The target was a DUF4926 domain-containing protein: MTLATCTGSKIACFEFMEDYHTTAITNQYITVITRDGIAWHVPVYDGDTYEVTDSDGNTAIFVV

The starting antibody Fv, with its heavy (HC) and light (LC) chains each numbered sequentially: VH: EVQLVQSGAEVKKPGSSVKVSCKASGYTFTDYIISWVRQAPGQGLEWMGEIFPDDDSTYYAQKFQGRVTITADESTSTAYMELSSLRSEDTAVYYCARGKEPGQSLIGYWGQGTLVTVSS VL: NFMLTQPHSVSESPGKTVTISCTRSSGNIEGYAVQWYQQRPGSAPTTVIYRWSNRASGVPDRFSGSIDSSSNSASLTISGLKTEDEADYYCQSLDIDILTLVFGGGTKLTVL

The predicted pose of the binder on its target:
């Protein structure tokens, strides 16, 4: 199981500089598992960063 | 309003296939995971698989691997579940369901269900 | 891999309180978010609780979710029980190793 590091977040379940398990990694997305066991499909944003935006417009950014 | 409207009931013979549609409205179709869950008469809920329409990536429950195909058509905002080699135990109500947040597998919204009856 | 075990049925009188349990067979319940769904007869499920204790939009506050680490279980509690609460209730959690949504076997609630 690979780890993704959150490098910025306004989404409450993701914290800055915390590591999260990932279960799918491609050049287009990663699947990030929150500490409370919820899967998020996070698309590639800019080269080697991955960004998700929730329904309130809050974002979280990850690197692997 | 988020809506998931499914195709009508189907009656099938053993050995055939069924393809159920799930038309989404009220949101950006490509941002949200669509899951498929079935329920045999008098039984519980059983997860079959999911699709992320943005890149068509799919995950299938091991039980259905090789028999189920989940697809999405962005131009019509419609997801499809096709189950092949039908048997009588595949008689069930089939539901599509959308994730609560973009990219999230946590189910927030459910379609109305589609009864598929497999009888000889 | 794990199972979620629920009682097959529970019953209680209107106005009373009922608790439906959901016991996780392996891994700690507090590390794996639990959802609860309500399914009235002849209807699609609806989400009532997500992430152990958060009520979905429009769900009355007499519905609550909790966990008990010592029994490795989640619970759905319905107070002020009404006849419209008569339904099947399912707990659900993600199996993160195989990205599979796992449902409990379901509990039929009868309001007598």
């Amino acid at each position: 199981m690979t780890l993704a590091t959150c490098t910025g977040s306004k989404i409450a379940c993701f914290e800055f500089m915390e590591d999260y398990h990932t279960t799918a990694i491609t050049n287009q997305y990663i699947t990030v598992i929150t500490r409370d066991g919820i899967a998020w499909h996070v698309p590639v944003y800019d080269g080697d960063t991955y960004e998700v935006t929730d329904s309130d417009g809050n974002t979280a950014i990850f690197v692997v | 309003e988020v809506q998931l409207v499914q195709s009508g009931a189907e009656v099938k013979k053993p050995g055939s296939s069924v393809k159920v549609s799930c038309k989404a409205s009220g949101y950006t179709f490509t941002d949200y995971i669509i899951s498929w869950v079935r329920q045999a008469p008098g039984q519980g809920l059983e997860w079959m698989g999911e699709i992320f329409p943005d890149d068509d990536s799919t995950y299938y429950a091991q039980k259905f691997q090789g028999r189920v195909t989940i697809t999405a058509d962005e131009s019509t905002s419609t997801a499809y579940m096709e189950l092949s080699s039908l048997r009588s135990e595949d008689t069930a109500v089939y539901y599509c369901a959308r994730g609560k947040e973009p990219g999230q597998s946590l189910i927030g919204y459910w379609g109305q269900g589609t009864l598929v009856t497999v009888s000889s | 891999n794990f199972m979620l075990t629920q009682p097959h049925s529970v019953s209680e009188s209107p106005g009373k309180t009922v608790t439906i349990s959901c016991t996780r067979s392996s891994g700690n319940i507090e590390g794996y978010a639990v959802q609860w769904y309500q399914q009235r007869p002849g209807s699609a499920p609806t989400t009532v609780i997500y992430r152990w204790s958060n009520r979905a939009s429009g769900v009355p506050d007499r519905f609550s979710g909790s966990i008990d680490s010592s029994s490795n279980s989640a619970s759905l509690t319905i107070s002020g029980l009404k006849t419209e609460d008569e339904a099947d209730y399912y707990c659900q959690s993600l199996d993160i190793d195989i990205l599979t949504l796992v449902f409990g076997g379901g509990t039929k609630l009868t309001v007598l």

All structures and binding outcomes described here were computed, and none was measured in an experiment.

## Mutant 1: HC E101Y

Applied to the starting design, which served as the template, HC E101Y strongly disfavored predicted binding. The original glutamate, in CDR-H3, packed against target W40 and hydrogen-bonded to both the backbone and the side chain of target S55, despite lying near the like charge of target D54. The mutant could not be placed reliably on the target, so the likely cause, loss of those hydrogen bonds, remained an inference.

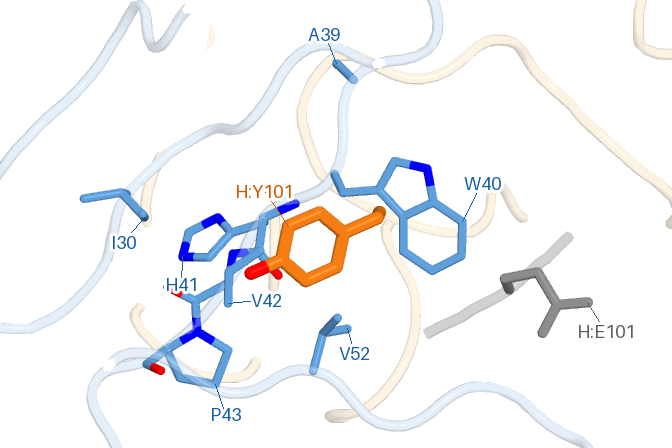
HC E101Y laid onto the template's pose, with the old side chain in gray, the new one in orange and target residues, including W40, H41 and V52, in blue. In every panel, a dashed line is a polar contact in that particular model; a bond that most other predictions lack is treated as absent in the text.

## Mutant 2: HC E101V

With HC E101V, the modelled complex seemed far more loosely bound. Valine removed any repulsion from target D54, but its short, nonpolar side chain offered no hydrogen bond to target S55. No dependable binding geometry emerged, which suggested that the glutamate's contacts outweighed the cost of its charge.

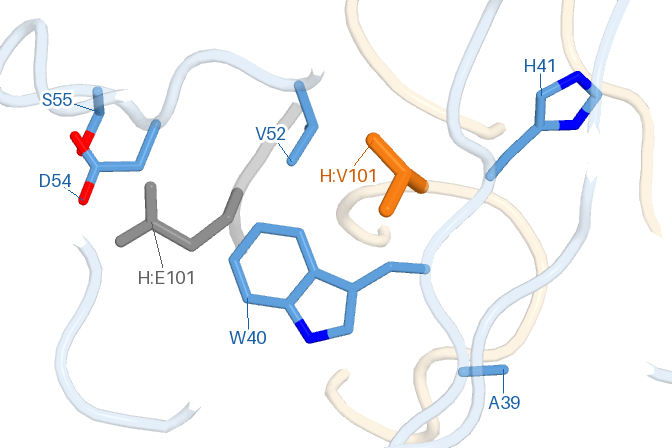
HC E101V laid onto the template's pose, near target W40, D54 and S55.

## Mutant 3: LC A33K

The predicted effect of LC A33K on binding was highly unfavorable. In CDR-L1, the alanine lay against target I38 while its backbone hydrogen-bonded to that of target D36. The mutant's placement was uncertain, but such a close approach of two main chains probably left little room for a long, charged lysine, even with an aspartate nearby.

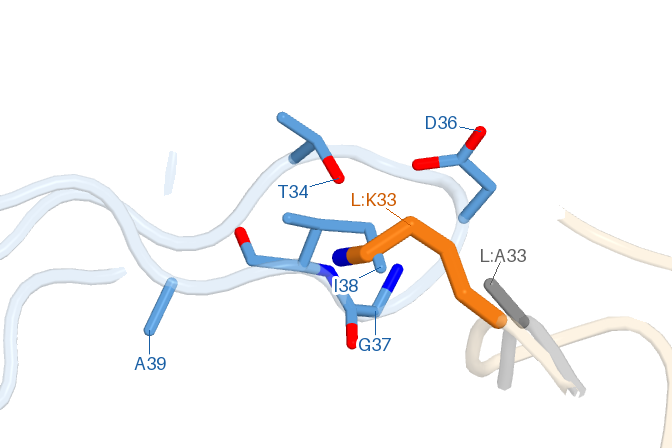
LC A33K superimposed on the template's pose, beside target D36, G37 and I38.

## Mutant 4: HC E101T

When HC E101T was put into the binder, predicted affinity fell sharply, and the complex had no well-defined arrangement. Threonine can form hydrogen bonds, but its hydroxyl sits close to the backbone. It presumably lacked the reach that let glutamate lie along target W40 and engage target S55.

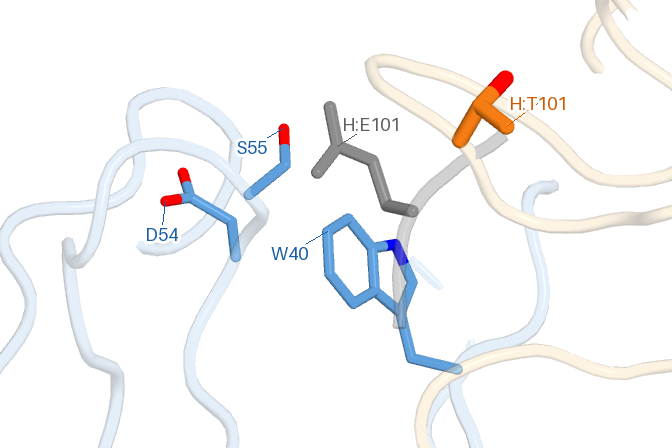
HC E101T laid onto the template's pose, with target W40, D54 and S55.

## Mutant 5: LC R51H

Introduced into the template, LC R51H disfavored binding in the prediction. The CDR-L2 arginine had formed a salt bridge with D36, in a target loop. Histidine is shorter and mostly uncharged at neutral pH, so loss of the ion pair was a plausible cause, although the new contacts could not be established.

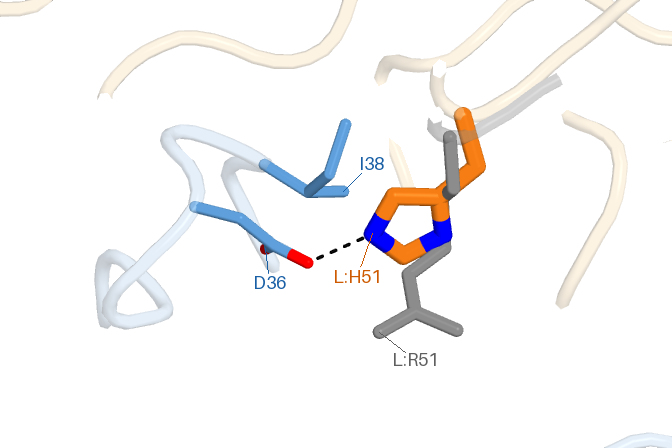
LC R51H beside target D36 and I38.

## Mutant 6: LC Y32Q

With LC Y32Q, the computed complex seemed more loosely bound. This CDR-L1 tyrosine only grazed target D36 and G37, and the mutant gave no trustworthy pose, so the contacts did not explain the loss. The ring may have helped to support its own loop.

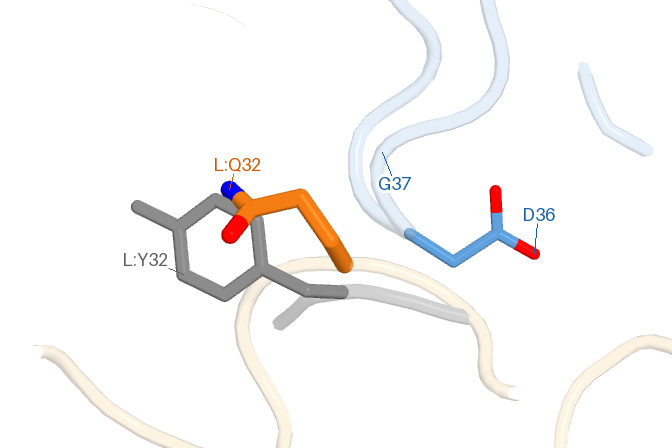
LC Y32Q near target D36 and G37.

## Mutant 7: HC L106Y

The computed effect of HC L106Y on binding was unfavorable. The CDR-H3 leucine made a nonpolar contact with I38, on a target strand. Tyrosine's position was unresolved, but its rigid ring and polar tip may have fitted that aliphatic surface less well.

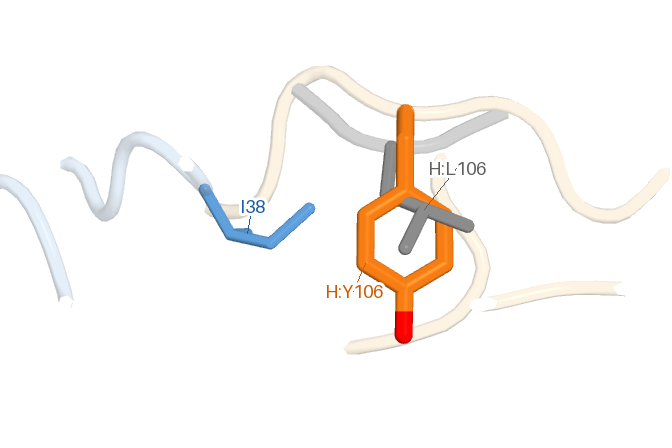
HC L106Y next to target I38.

## Mutant 8: HC E101Q

When HC E101Q entered the binder, expected affinity dropped steeply, and no reliable pose remained. Glutamine kept nearly the size and shape of glutamate while replacing its carboxylate with a neutral amide. Reach alone was therefore insufficient, and the hydrogen bonds to target S55 seemed to need the stronger, charged acceptor.

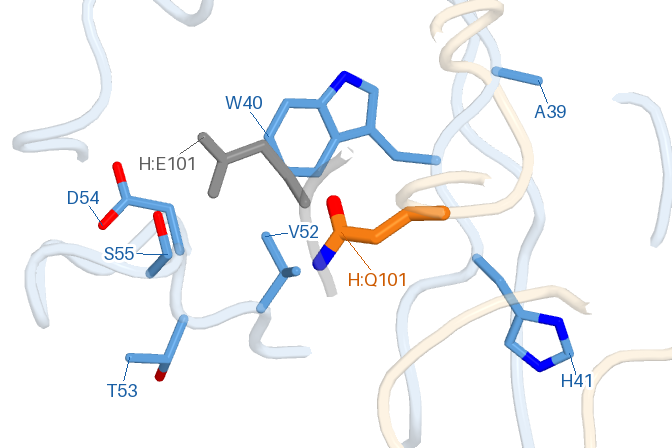
HC E101Q superimposed on the template's pose, near target W40, T53, D54 and S55.

## Mutant 9: HC E101H

Applied to the template, HC E101H was predicted to disfavor binding heavily. In principle, an imidazole could both pack against target W40 and form a hydrogen bond, yet this mutant also had no clear binding mode. Aromatic, aliphatic and neutral polar replacements had all fared badly, pointing to a specific need for the carboxylate.

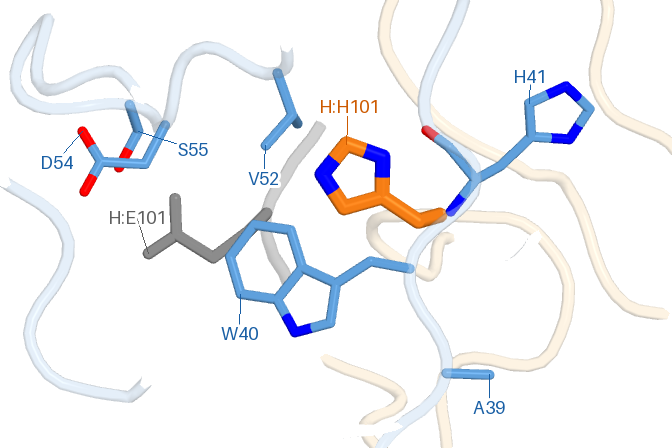
HC E101H laid onto the template's pose, near target W40, H41, D54 and S55.

## Mutant 10: HC L106W

With HC L106W, the complex seemed less tightly bound in the model. Whether tryptophan kept the leucine's contact with target I38 could not be determined. Since tyrosine had also lost ground, the site appeared to prefer a compact aliphatic group to a large aromatic one.

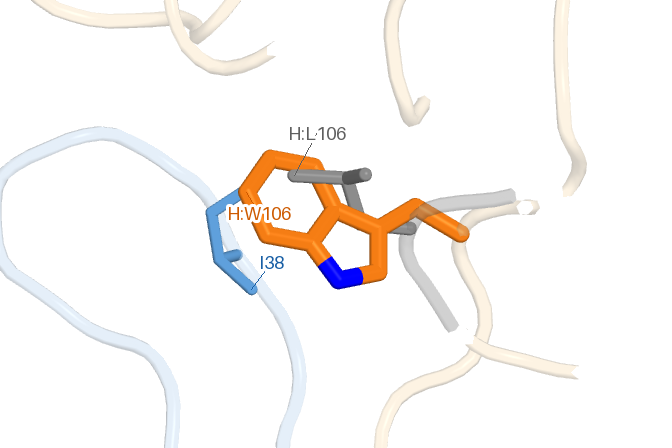
HC L106W next to target I38.

## Mutant 11: LC G31Q

The predicted effect of LC G31Q on binding was essentially null, and the template kept its glycine. At this CDR-L1 position, both residues made the same main-chain hydrogen bond with target G37. Such a bond requires no particular side chain, and glutamine added no contact of its own.

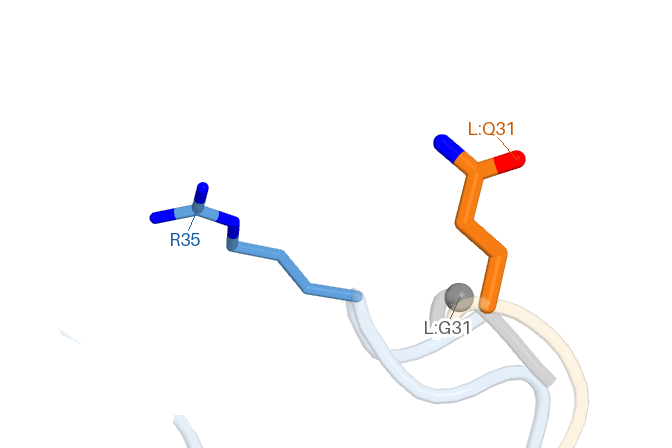
LC G31Q near target R35.

## Mutant 12: HC S105R

When HC S105R was put into the binder, predicted affinity rose, and the mutant became the template. Serine and arginine both joined CDR-H3 to target A39 through a backbone-to-backbone hydrogen bond, so no new contact accounted for the gain. The longer side chain may have covered the target strand better or favored an extended backbone.

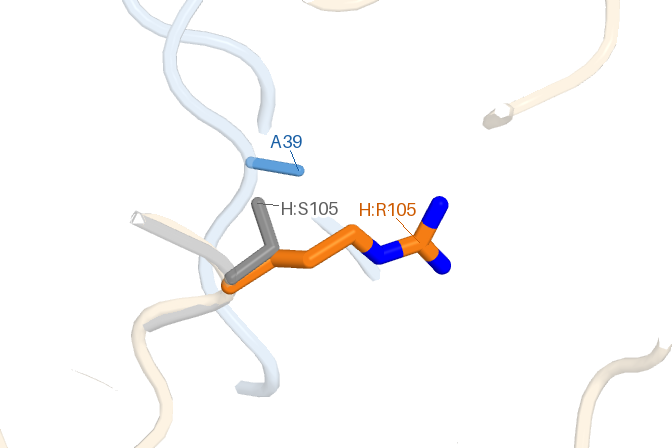
HC S105R beside target A39.

## Mutant 13: HC Y32K

Applied to the new template, HC Y32K disfavored predicted binding and was not retained. Both the CDR-H1 tyrosine and the lysine made only glancing contact with target S55, which left the result unexplained. The ring's contribution may have lain in packing within the antibody.

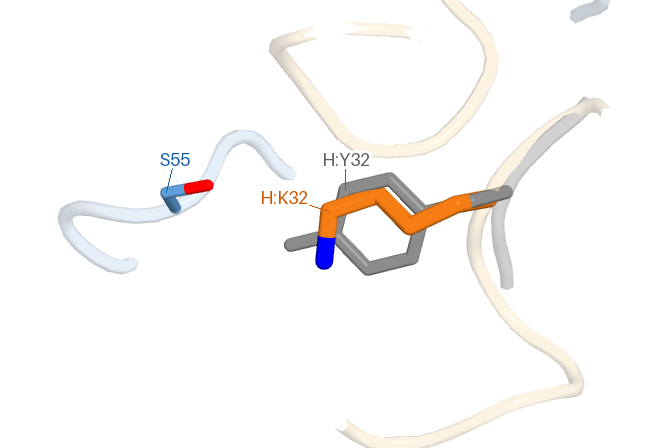
HC Y32K near target S55.

## Mutant 14: HC R105M

With HC R105M, the modelled complex seemed more tightly bound, and the mutation was carried forward. Methionine preserved the backbone hydrogen bond to target A39 and also packed against that residue, as neither arginine nor serine had done. A flexible, uncharged side chain probably suited the alanine's small nonpolar surface.

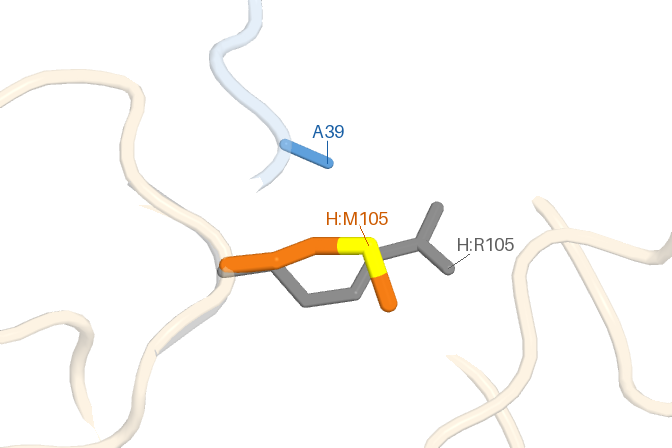
HC R105M beside target A39.

## Mutant 15: HC F52D

The computed effect of HC F52D on binding was severely unfavorable. The CDR-H2 phenylalanine had rested against target H41. Aspartate formed a hydrogen bond to that histidine instead, while HC D55 lost the one it had made in the template. The mutant thus gave up aromatic packing merely to exchange one hydrogen bond for another, and crowding more charge into an acidic loop may have added to the cost.

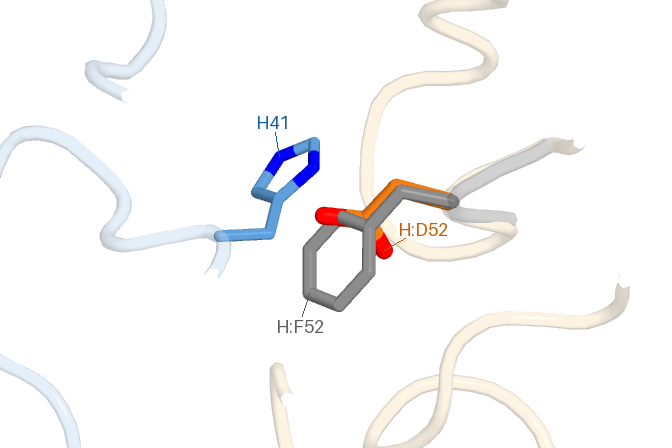
HC F52D next to target H41.

## Mutant 16: HC D54Y

When HC D54Y was introduced, expected affinity rose, and this mutant became the template. The CDR-H2 aspartate had made no persistent contact with the target, whereas tyrosine packed against target Q28 and P43. Aromatic rings pair well with proline, and this added surface probably contributed to the gain.

The surrounding contacts shifted too. HC D55 moved its hydrogen bond from target H41 to target T26, HC E50 gained one to target H41, and HC F52 picked up packing against target Y29. HC P102, meanwhile, no longer lay against target S55. Part of the benefit may have come from this rearrangement.

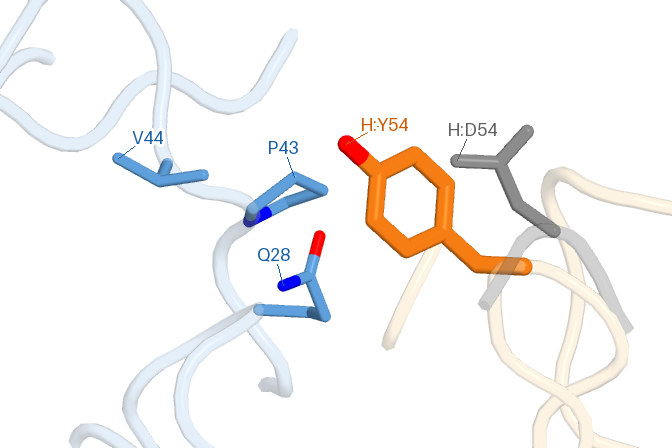
HC D54Y with target Q28, P43 and V44.

## Mutant 17: HC S57W

Made on that template, HC S57W strongly disfavored modelled binding. The CDR-H2 serine both packed against and hydrogen-bonded to target Y29. Tryptophan kept both kinds of contact and also reached target T26, but LC A33 lost its packing against target D36. The local contacts did not explain so large a decline, though the bulky indole may have shifted how the whole Fv sat on the target.

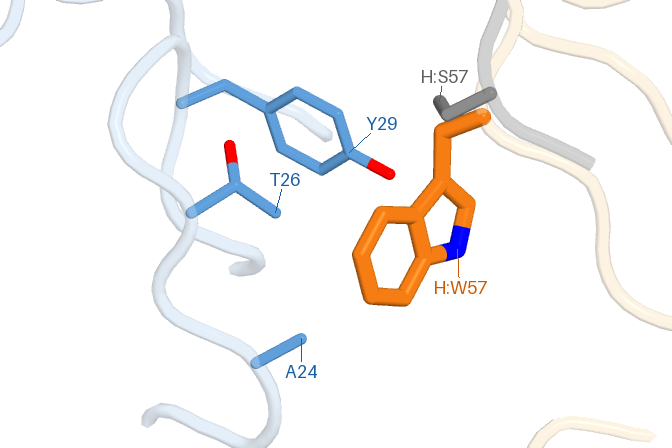
HC S57W with target A24, T26 and Y29.

## Mutant 18: LC G31N

With LC G31N, the predicted complex seemed about as tightly bound as before, and the template was unchanged. In this background the glycine only brushed target R35, D36 and G37, and asparagine did the same. LC L94 gained packing against target I38, without evident benefit.

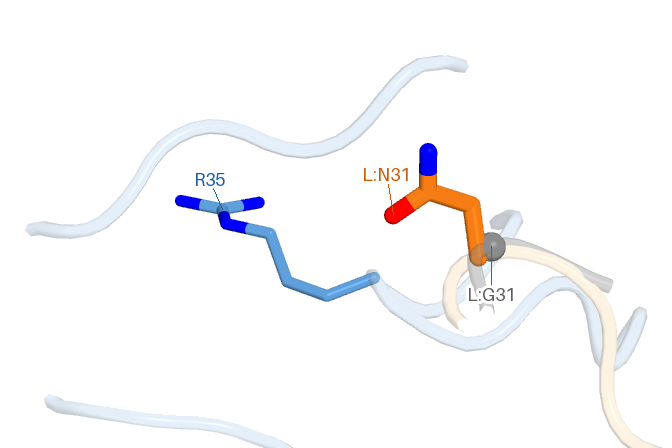
LC G31N near target R35.

## What the predictions favored

The best design carried HC D54Y/S105M, and its predicted binding was far better than that of the starting Fv, with a confidently modelled interface.

Its sequence was: VH: EVQLVQSGAEVKKPGSSVKVSCKASGYTFTDYIISWVRQAPGQGLEWMGEIFPYDDSTYYAQKFQGRVTITADESTSTAYMELSSLRSEDTAVYYCARGKEPGQMLIGYWGQGTLVTVSS VL: NFMLTQPHSVSESPGKTVTISCTRSSGNIEGYAVQWYQQRPGSAPTTVIYRWSNRASGVPDRFSGSIDSSSNSASLTISGLKTEDEADYYCQSLDIDILTLVFGGGTKLTVL

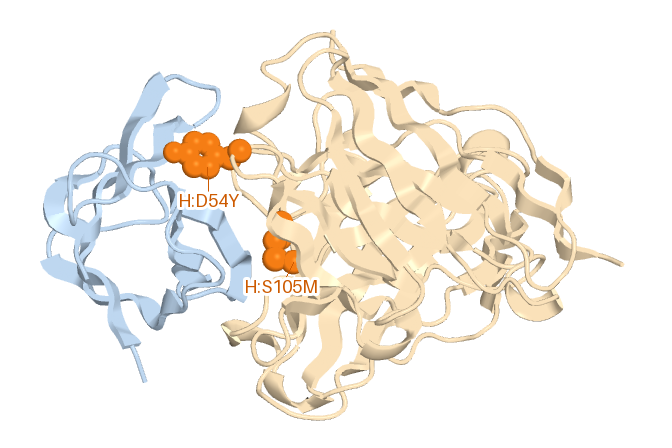
The whole final complex, with the target in pale blue, the binder in pale orange and the side chains of HC D54Y/S105M as orange spheres.

The predictions favored a binder that paired its backbone with the target's: HC G103 with target H41, HC M105 with target A39, and LC A33 with target D36. Within CDR-H3, they called for glutamate at HC 101 to meet target W40 and S55, a long nonpolar side chain at HC 105 against target A39 and H41, and leucine in preference to an aromatic at HC 106, against target I38. In CDR-H2, they favored aromatic rings at HC 52, for target Y29 and H41, and at HC 54, for target Q28 and P43, with a small serine at HC 57. Arginine at LC 51 supplied the countercharge to target D36, while LC 31 accepted either amide side chain without gain.

The changes to avoid, by the same predictions, were removing the HC 101 carboxylate or the LC 51 salt bridge, trading the HC 52 ring for an acid, and putting a large side chain at LC 33 or HC 57. The tyrosines at HC 32 and LC 32 were also better kept, slight as their contact with the target was.